The target was a universal stress protein from Sandaracinus amylolyticus.

Target sequence: MYKHILAATDFSDLGDRALQKASELAIRLDAKLTFVHVMVSEESASPMYAQHEVRAHVKRLGERLPQHKDVQVELEVRVGDAPTEILAAAEAHDADLIVIATRGERGFAEWLLGSTAERVVRNARRDVLIVT

Starting nanobody, numbered sequentially along the chain: QVQLVESGGGLVQAEGSLRLSCLVSGDTDLIVLMGWYRQAPGKQREFVARIFDSGRINYADSVRGRFTISKDNSKKTLYLQMGSLQPEDTAVYYCRLLRLRTYWGQGTQVTVSS

Co-folded model of the target and the binder:
């Protein structure tokens, strides 16, 4: 069914549940798995600071890997506008499923779809799984 | 490119011990974790142990207390000390390394006879 699942997190509890759900699916389907985190772009941030933060976030993503199963995983940290970069990552990896949370770190009312998730759903041109 | 080469497998009697080694060569920047998996004939590959760059360690329940994972960063080598070996531990053991993506070794055979 799905061959490559891409999951994005902002390291919130809900965002990390998206990684867990994507991991469960990838294991069951014997699919490749890409974890993505998008950092906010800092206009004045030095290249050295940005590189350091990228490396730190790659390690944070790795801490979220499923413990007990053999899954082919890639870890990716991108910088920019979250929905834009999530969509770009999905295209670059030829992902056929995107997994994201309903809300991001800022939290909206429980029944409202966050702006990142809304923009991803509207523009994905592939299946999107929203984790609540 | 990263290459992983396992060694230390072989034939051992039940209750015996072996130490597996996994030599890492190539670009070793940004290693997230390393680990051991095993695959017995006719079975799926299963997790054995992993160690994160932070030093945090996880073991499969079936090997906890009998196996010890460790690494030596200066030698770029991952180890698995296996004790109290049983016939059920017979498998090909694979080294795994995660950077931005997953790398696997070719495996080393461990055979435990009764």
């Amino acid at each position: 069914m799905y061959k490559h699942i891409l999951a994005a997190t902002d390291f919130s509890d809900l965002g990390d549940r998206a990684l867990q759900k994507a991991s469960e699916l990838a294991i069951r389907l014997d699919a490749k798995l890409t974890f993505v985190h998008v950092m906010v772009s800092e206009e004045s941030a030095s290249p050295m600071y940005a590189q350091h933060e990228v490396r730190a976030h790659v390690k944070r993503l790795g801490e979220r890997l499923p413990q007990h199963k053999d899954v082919q995983v890639e870890l990716e940290v991108r910088v920019g506008d979250a929905p834009t970069e999530i969509l770009a990552a999905a295209e670059a990896h030829d992902a056929d499923l995107i997994v994201i949370a309903t809300r991001g770190e800022r939290g909206f009312a429980e029944w409202l779809l966050g702006s990142t998730a809304e923009r991803v759903v509207r523009n994905a041109r592939r299946d999107v799984l929203i984790v609540t | 490119q990263v290459q992983l080469v396992e060694s230390g497998g072989g034939l051992v009697q039940a209750e015996g011990s072996l130490r597996l080694s996994c030599l890492v060569s190539g670009d070793t920047d940004l290693i997230v974790l390393m680990g051991w998996y095993r695959q017995a004939p006719g079975k799926q590959r299963e997790f054995v142990a992993r160690i994160f760059d932070s030093g945090r360690i996880n073991y499969a329940d079936s090997v906890r207390g009998r196996f010890t994972i460790s690494k030596d960063n200066s030698k770029k080598t991952l180890y698995l000390q296996m004790g109290s070996l049983q016939p059920e531990d017979t498998a090909v053991y694979y080294c795994r390394l995660l950077r931005l993506r997953t790398y696997w070794g070719q495996g080393t055979q461990v055979t435990v006879s009764s």

All structures and binding outcomes here were computed, not measured.

With L30I+F52Y+L98F in place, predicted binding was much weaker than for the parent, the best design so far and initially the starting nanobody. The binder's L30, in CDR1, had rested against the target's helical R55 and V58, F52 in CDR2 against E63, and L98 in CDR3 against L65 and L75. The variant could not be placed reliably, and no one swap could be blamed.

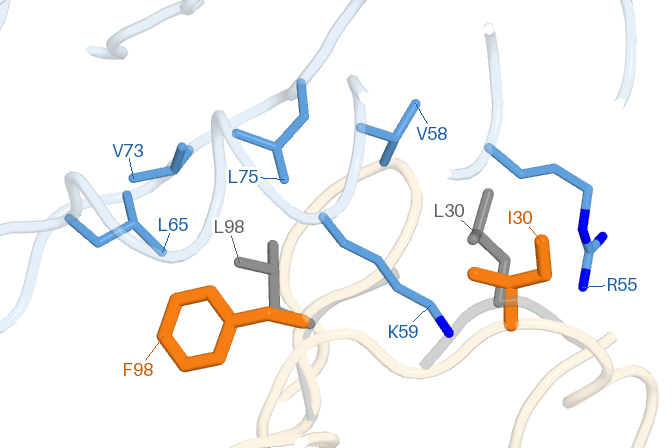
L30I and L98F overlaid on the parent's pose near target R55, V58, K59, L65, V73 and L75, with old side chains gray, new ones orange and target residues blue. Each close-up shows one of several predicted models, with close polar atoms joined by dashes; some don't hold up in repeat predictions, and the text doesn't count them.

D29Y in the binder gave a likely poorer binder than the parent. D29, in CDR1, had formed a salt bridge with the target's R55. Tyrosine has no negative charge to pair with arginine, which may be why no dependable pose emerged.

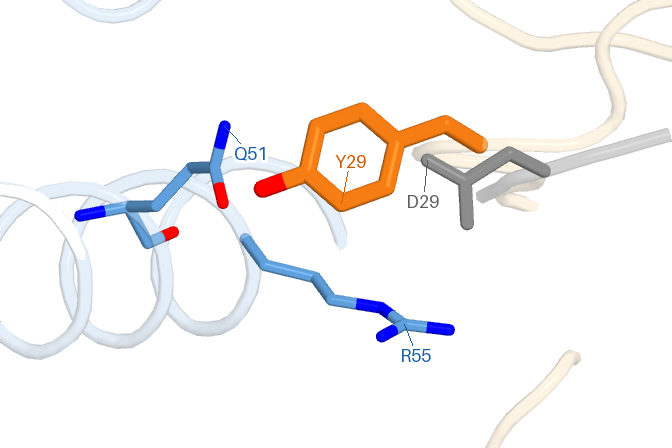
D29Y with target Q51 and R55.

The next change, F52L+R56N+R99L, greatly loosened the predicted hold on the target. It took away two CDR2 partners of the target's E63, the ring of F52 and the salt-bridging charge of R56, while R99 in CDR3 had only grazed the target's L75. The losses around E63 were a plausible cause, but the pose was uncertain and the swaps were not separated.

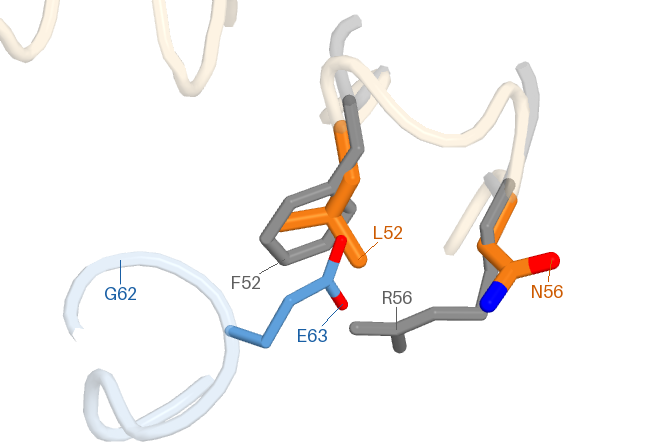
F52L and R56N overlaid on the parent's pose beside target G62 and E63.

Once S54M was introduced, the modelled interaction weakened sharply. The binder's S54 sat in CDR2, just within reach of the target's E63. A long, nonpolar methionine may have been too bulky beside that carboxylate, though there was no trustworthy pose to confirm it.

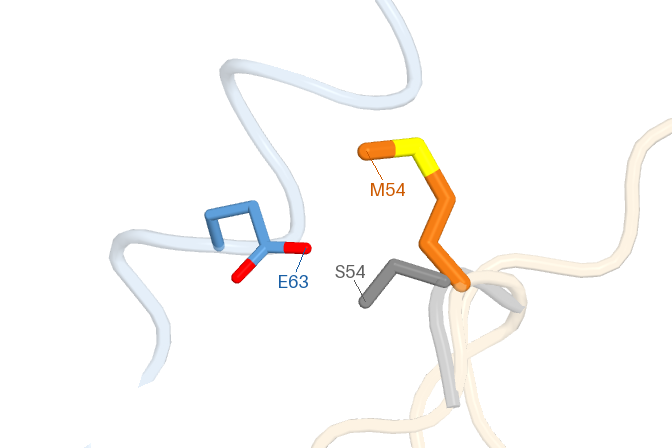
S54M overlaid on the parent's pose beside target E63.

In the V32L+R96F+R99Y variant, the predicted association was weaker than in the parent. V32, in CDR1, had nestled against the target's V58, G62 and L75. The two CDR3 arginines had been peripheral, R96 brushing the target's K69, V71 and V73, and R99 its L75. Crowding by leucine or the two new rings could have been responsible, but the placement was too uncertain to say.

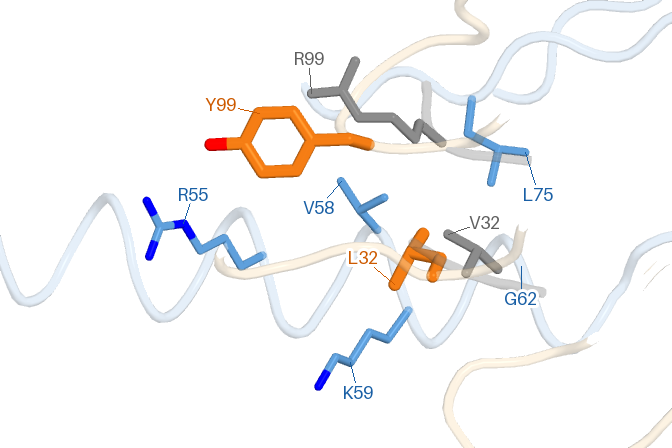
V32L and R99Y with target R55, V58, K59, G62 and L75.

With S54E in place, binding was predicted to be weaker than for the parent, and no convincing pose was found. The swap put a negative charge near the target's E63, where repulsion would be expected. Since methionine had also fared poorly, the position may simply have needed a short side chain.

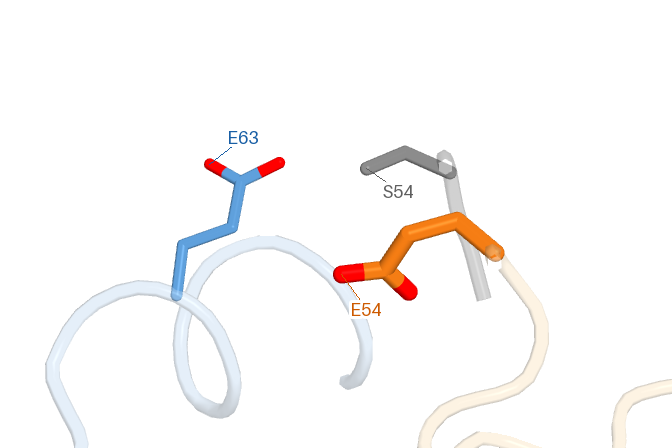
S54E with target E63.

L30F in the binder made for a likely far better binder, and it became the parent. Phenylalanine kept leucine's contacts with the target's R55 and V58 and extended to K59. Its broad ring presumably covered more of the nonpolar surface formed by the valine and the stems of those two basic residues. The gain came even though the binder's L98 lost contact with the target's L65.

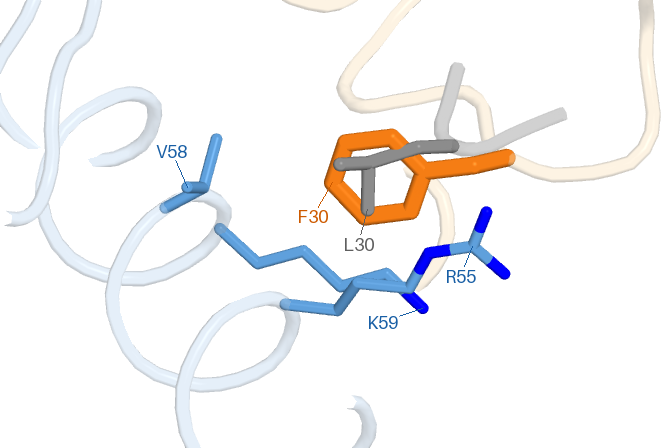
L30F with target R55, V58 and K59.

The change L98R left the predicted grip far looser than that of the L30F parent. Arginine still lay against the target's L75 and added a hydrogen bond to the backbone of V73. In CDR2, F52 gained contact with the target's G62, S54 hydrogen-bonded to E63, and R56 to the E63 backbone. However, the binder's V32 lost the target's K59 and L75, and framework R45 lost its salt bridge to the target's D70. Those losses may have outweighed the gains, but the contacts did not clearly account for so large a drop.

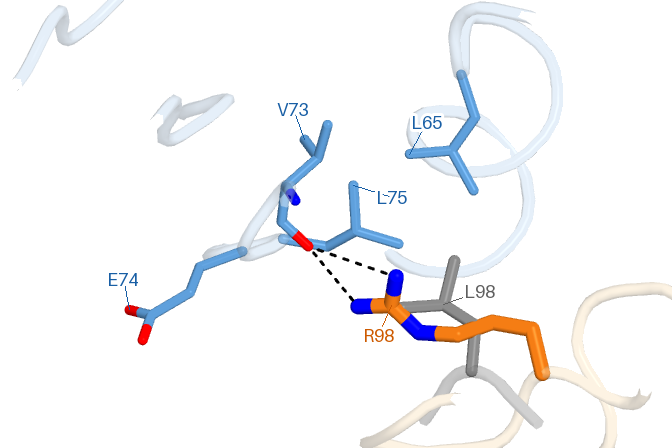
L98R with target L65, V73, E74 and L75.

Once F30D was introduced, the computed interaction weakened greatly and the pose became unreliable. Aspartate might have seemed a match for the target's R55 and K59, but it could not replace the ring's coverage of those residues and V58. This suggested that the position relied on nonpolar packing more than on charge pairing.

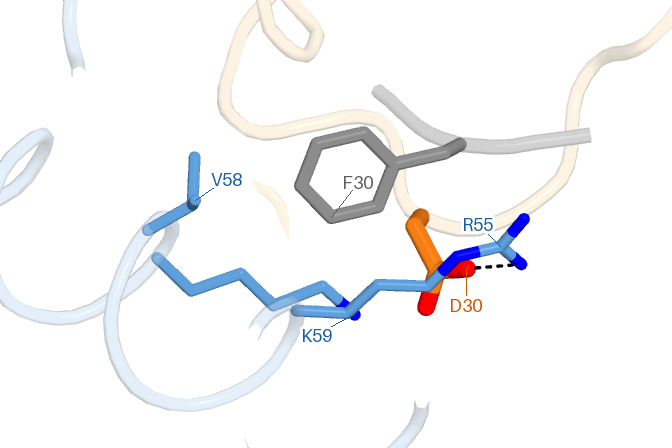
F30D with target R55, V58 and K59.

In the D29M variant, predicted binding was far weaker than in the parent. Flexible but uncharged, methionine could not keep the salt bridge to the target's R55. As with tyrosine, no credible pose resulted, pointing again to a need for the acid.

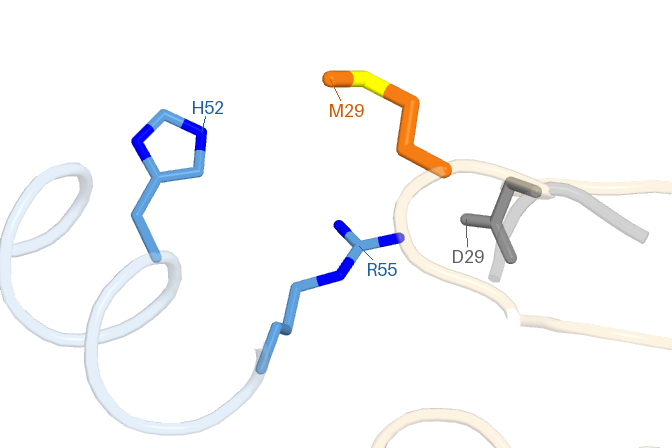
D29M with target H52 and R55.

With F30L+L98I+R101Y in place, modelled binding fell far below the parent's. Returning to leucine undid the earlier gain at position 30 and probably contributed. Isoleucine also altered the branching of a side chain that met the target's L75, and tyrosine replaced a CDR3 arginine that had skimmed the target's V73 and E74. With the pose in doubt, their shares remained unknown.

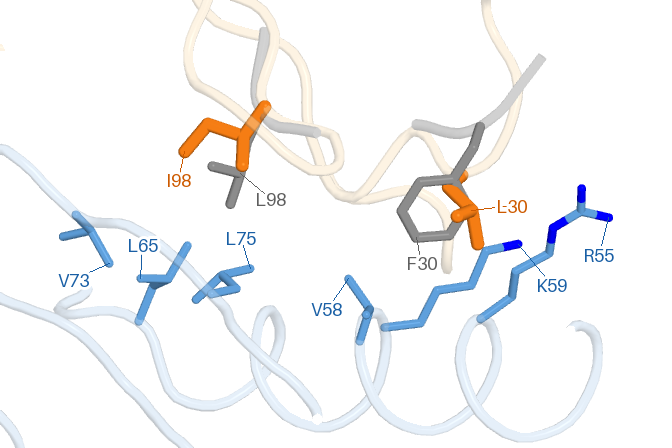
F30L and L98I with target R55, V58, K59, L65, V73 and L75.

R56K+N58D+L98R in the binder yielded a likely better binder, which became the new parent. In CDR2, K56 only grazed the target's E63, where R56 had made a salt bridge, and D58 only grazed Q67, against which N58 had packed. R98 again lay on the target's L75 and hydrogen-bonded to the V73 backbone. As with L98R alone, F52 gained the target's G62 and S54 bonded to E63, while V32 lost K59 and L75 and R45 lost its bridge to D70.

Because L98R alone had fared so poorly, one or both CDR2 swaps evidently made the difference in this setting. The contacts did not explain why, since both positions touched the target less than before.

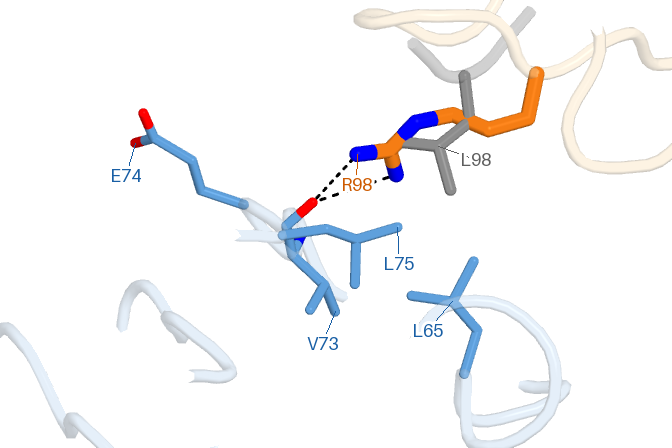
L98R with target L65, V73, E74 and L75.

The change D29E+R50M+K56N made the predicted hold much looser than the new parent's, with no reliable pose. Glutamate kept the charge facing the target's R55 but lengthened its reach. Methionine could not supply the hydrogen bond from R50, in CDR2, to the target's L65 backbone, and asparagine removed the positive charge near E63. Any of these might have mattered.

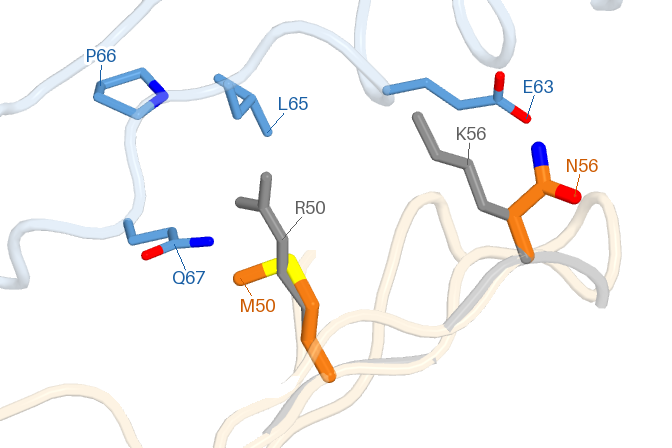
R50M and K56N overlaid on the parent's pose near target E63, L65, P66 and Q67.

Once D29N was introduced, the predicted interaction weakened markedly and the placement became uncertain. Asparagine nearly matches aspartate in size and shape but is neutral, making this the clearest sign that the charge opposite the target's R55 mattered.

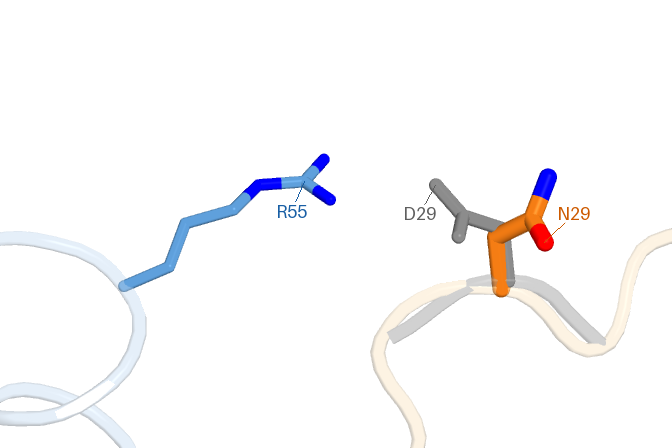
D29N overlaid on the parent's pose beside target R55.

In the F30Y+R50K+F52Y variant, the computed association was much weaker than in the parent. The tyrosines added hydroxyls to rings that had lain against the target's helix, F30 at R55, V58 and K59, and F52 at G62 and E63. Lysine kept R50's charge but may not have reached the target's L65 backbone. Without a dependable pose, the cause among these conservative swaps stayed unresolved.

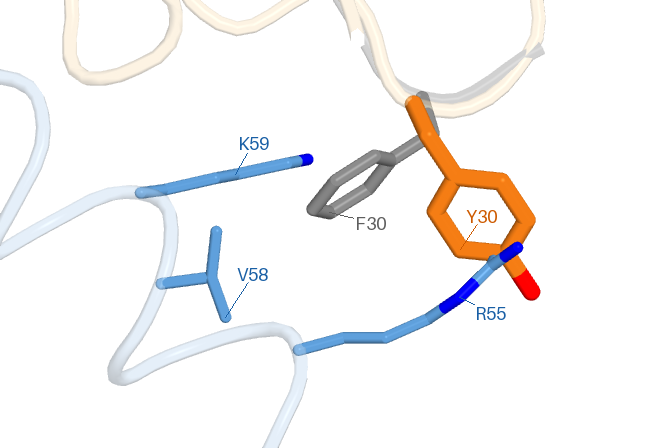
F30Y overlaid on the parent's pose near target R55, V58 and K59.

The best design overall carried L30F+R56K+N58D+L98R. It was predicted to bind far better than the starting nanobody, although its modelled interface was only moderately confident.

Final sequence: QVQLVESGGGLVQAEGSLRLSCLVSGDTDFIVLMGWYRQAPGKQREFVARIFDSGKIDYADSVRGRFTISKDNSKKTLYLQMGSLQPEDTAVYYCRLRRLRTYWGQGTQVTVSS

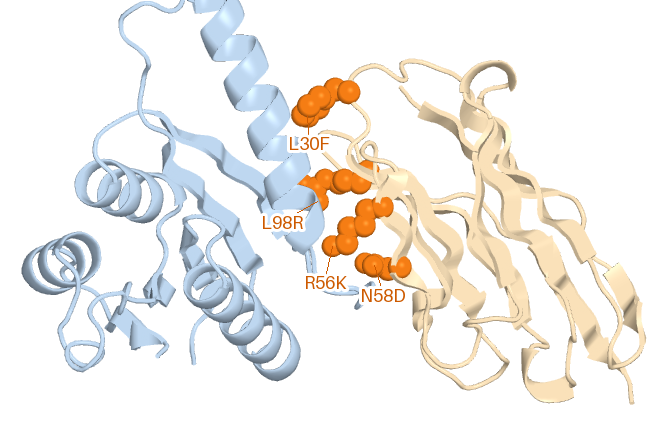
The final complex, with the target pale blue, the binder pale orange and side chains that differ from the start as orange spheres.

On the target's helix, the predictions favored an aspartate at binder position 29 to pair with R55 and a phenylalanine at 30 to cover R55, V58 and K59. The phenylalanine was the only gain isolated to one swap. Further along, the binder's D53 formed a salt bridge with K59, V32 and F52 lay against G62, and E63 met both the F52 ring and a hydrogen bond from the small S54.

On the target's adjoining loop, the binder's R50 bonded to the L65 backbone, framework Y37 and F47 engaged Q67, and Y37 and R45 lay against K69. These residues were never varied alone, so their importance rested mainly on the modelled contacts. On the target's strand, the binder's R98 reached V73 and L75, but it was favored only in company with K56 and D58.

The predictions argued against neutralizing position 29, replacing the ring at 30 with an acid, putting a long side chain at 54, or introducing R98 by itself. Swaps at 32, 50 and 52 appeared only in losing combinations, which called for caution there without ruling them out.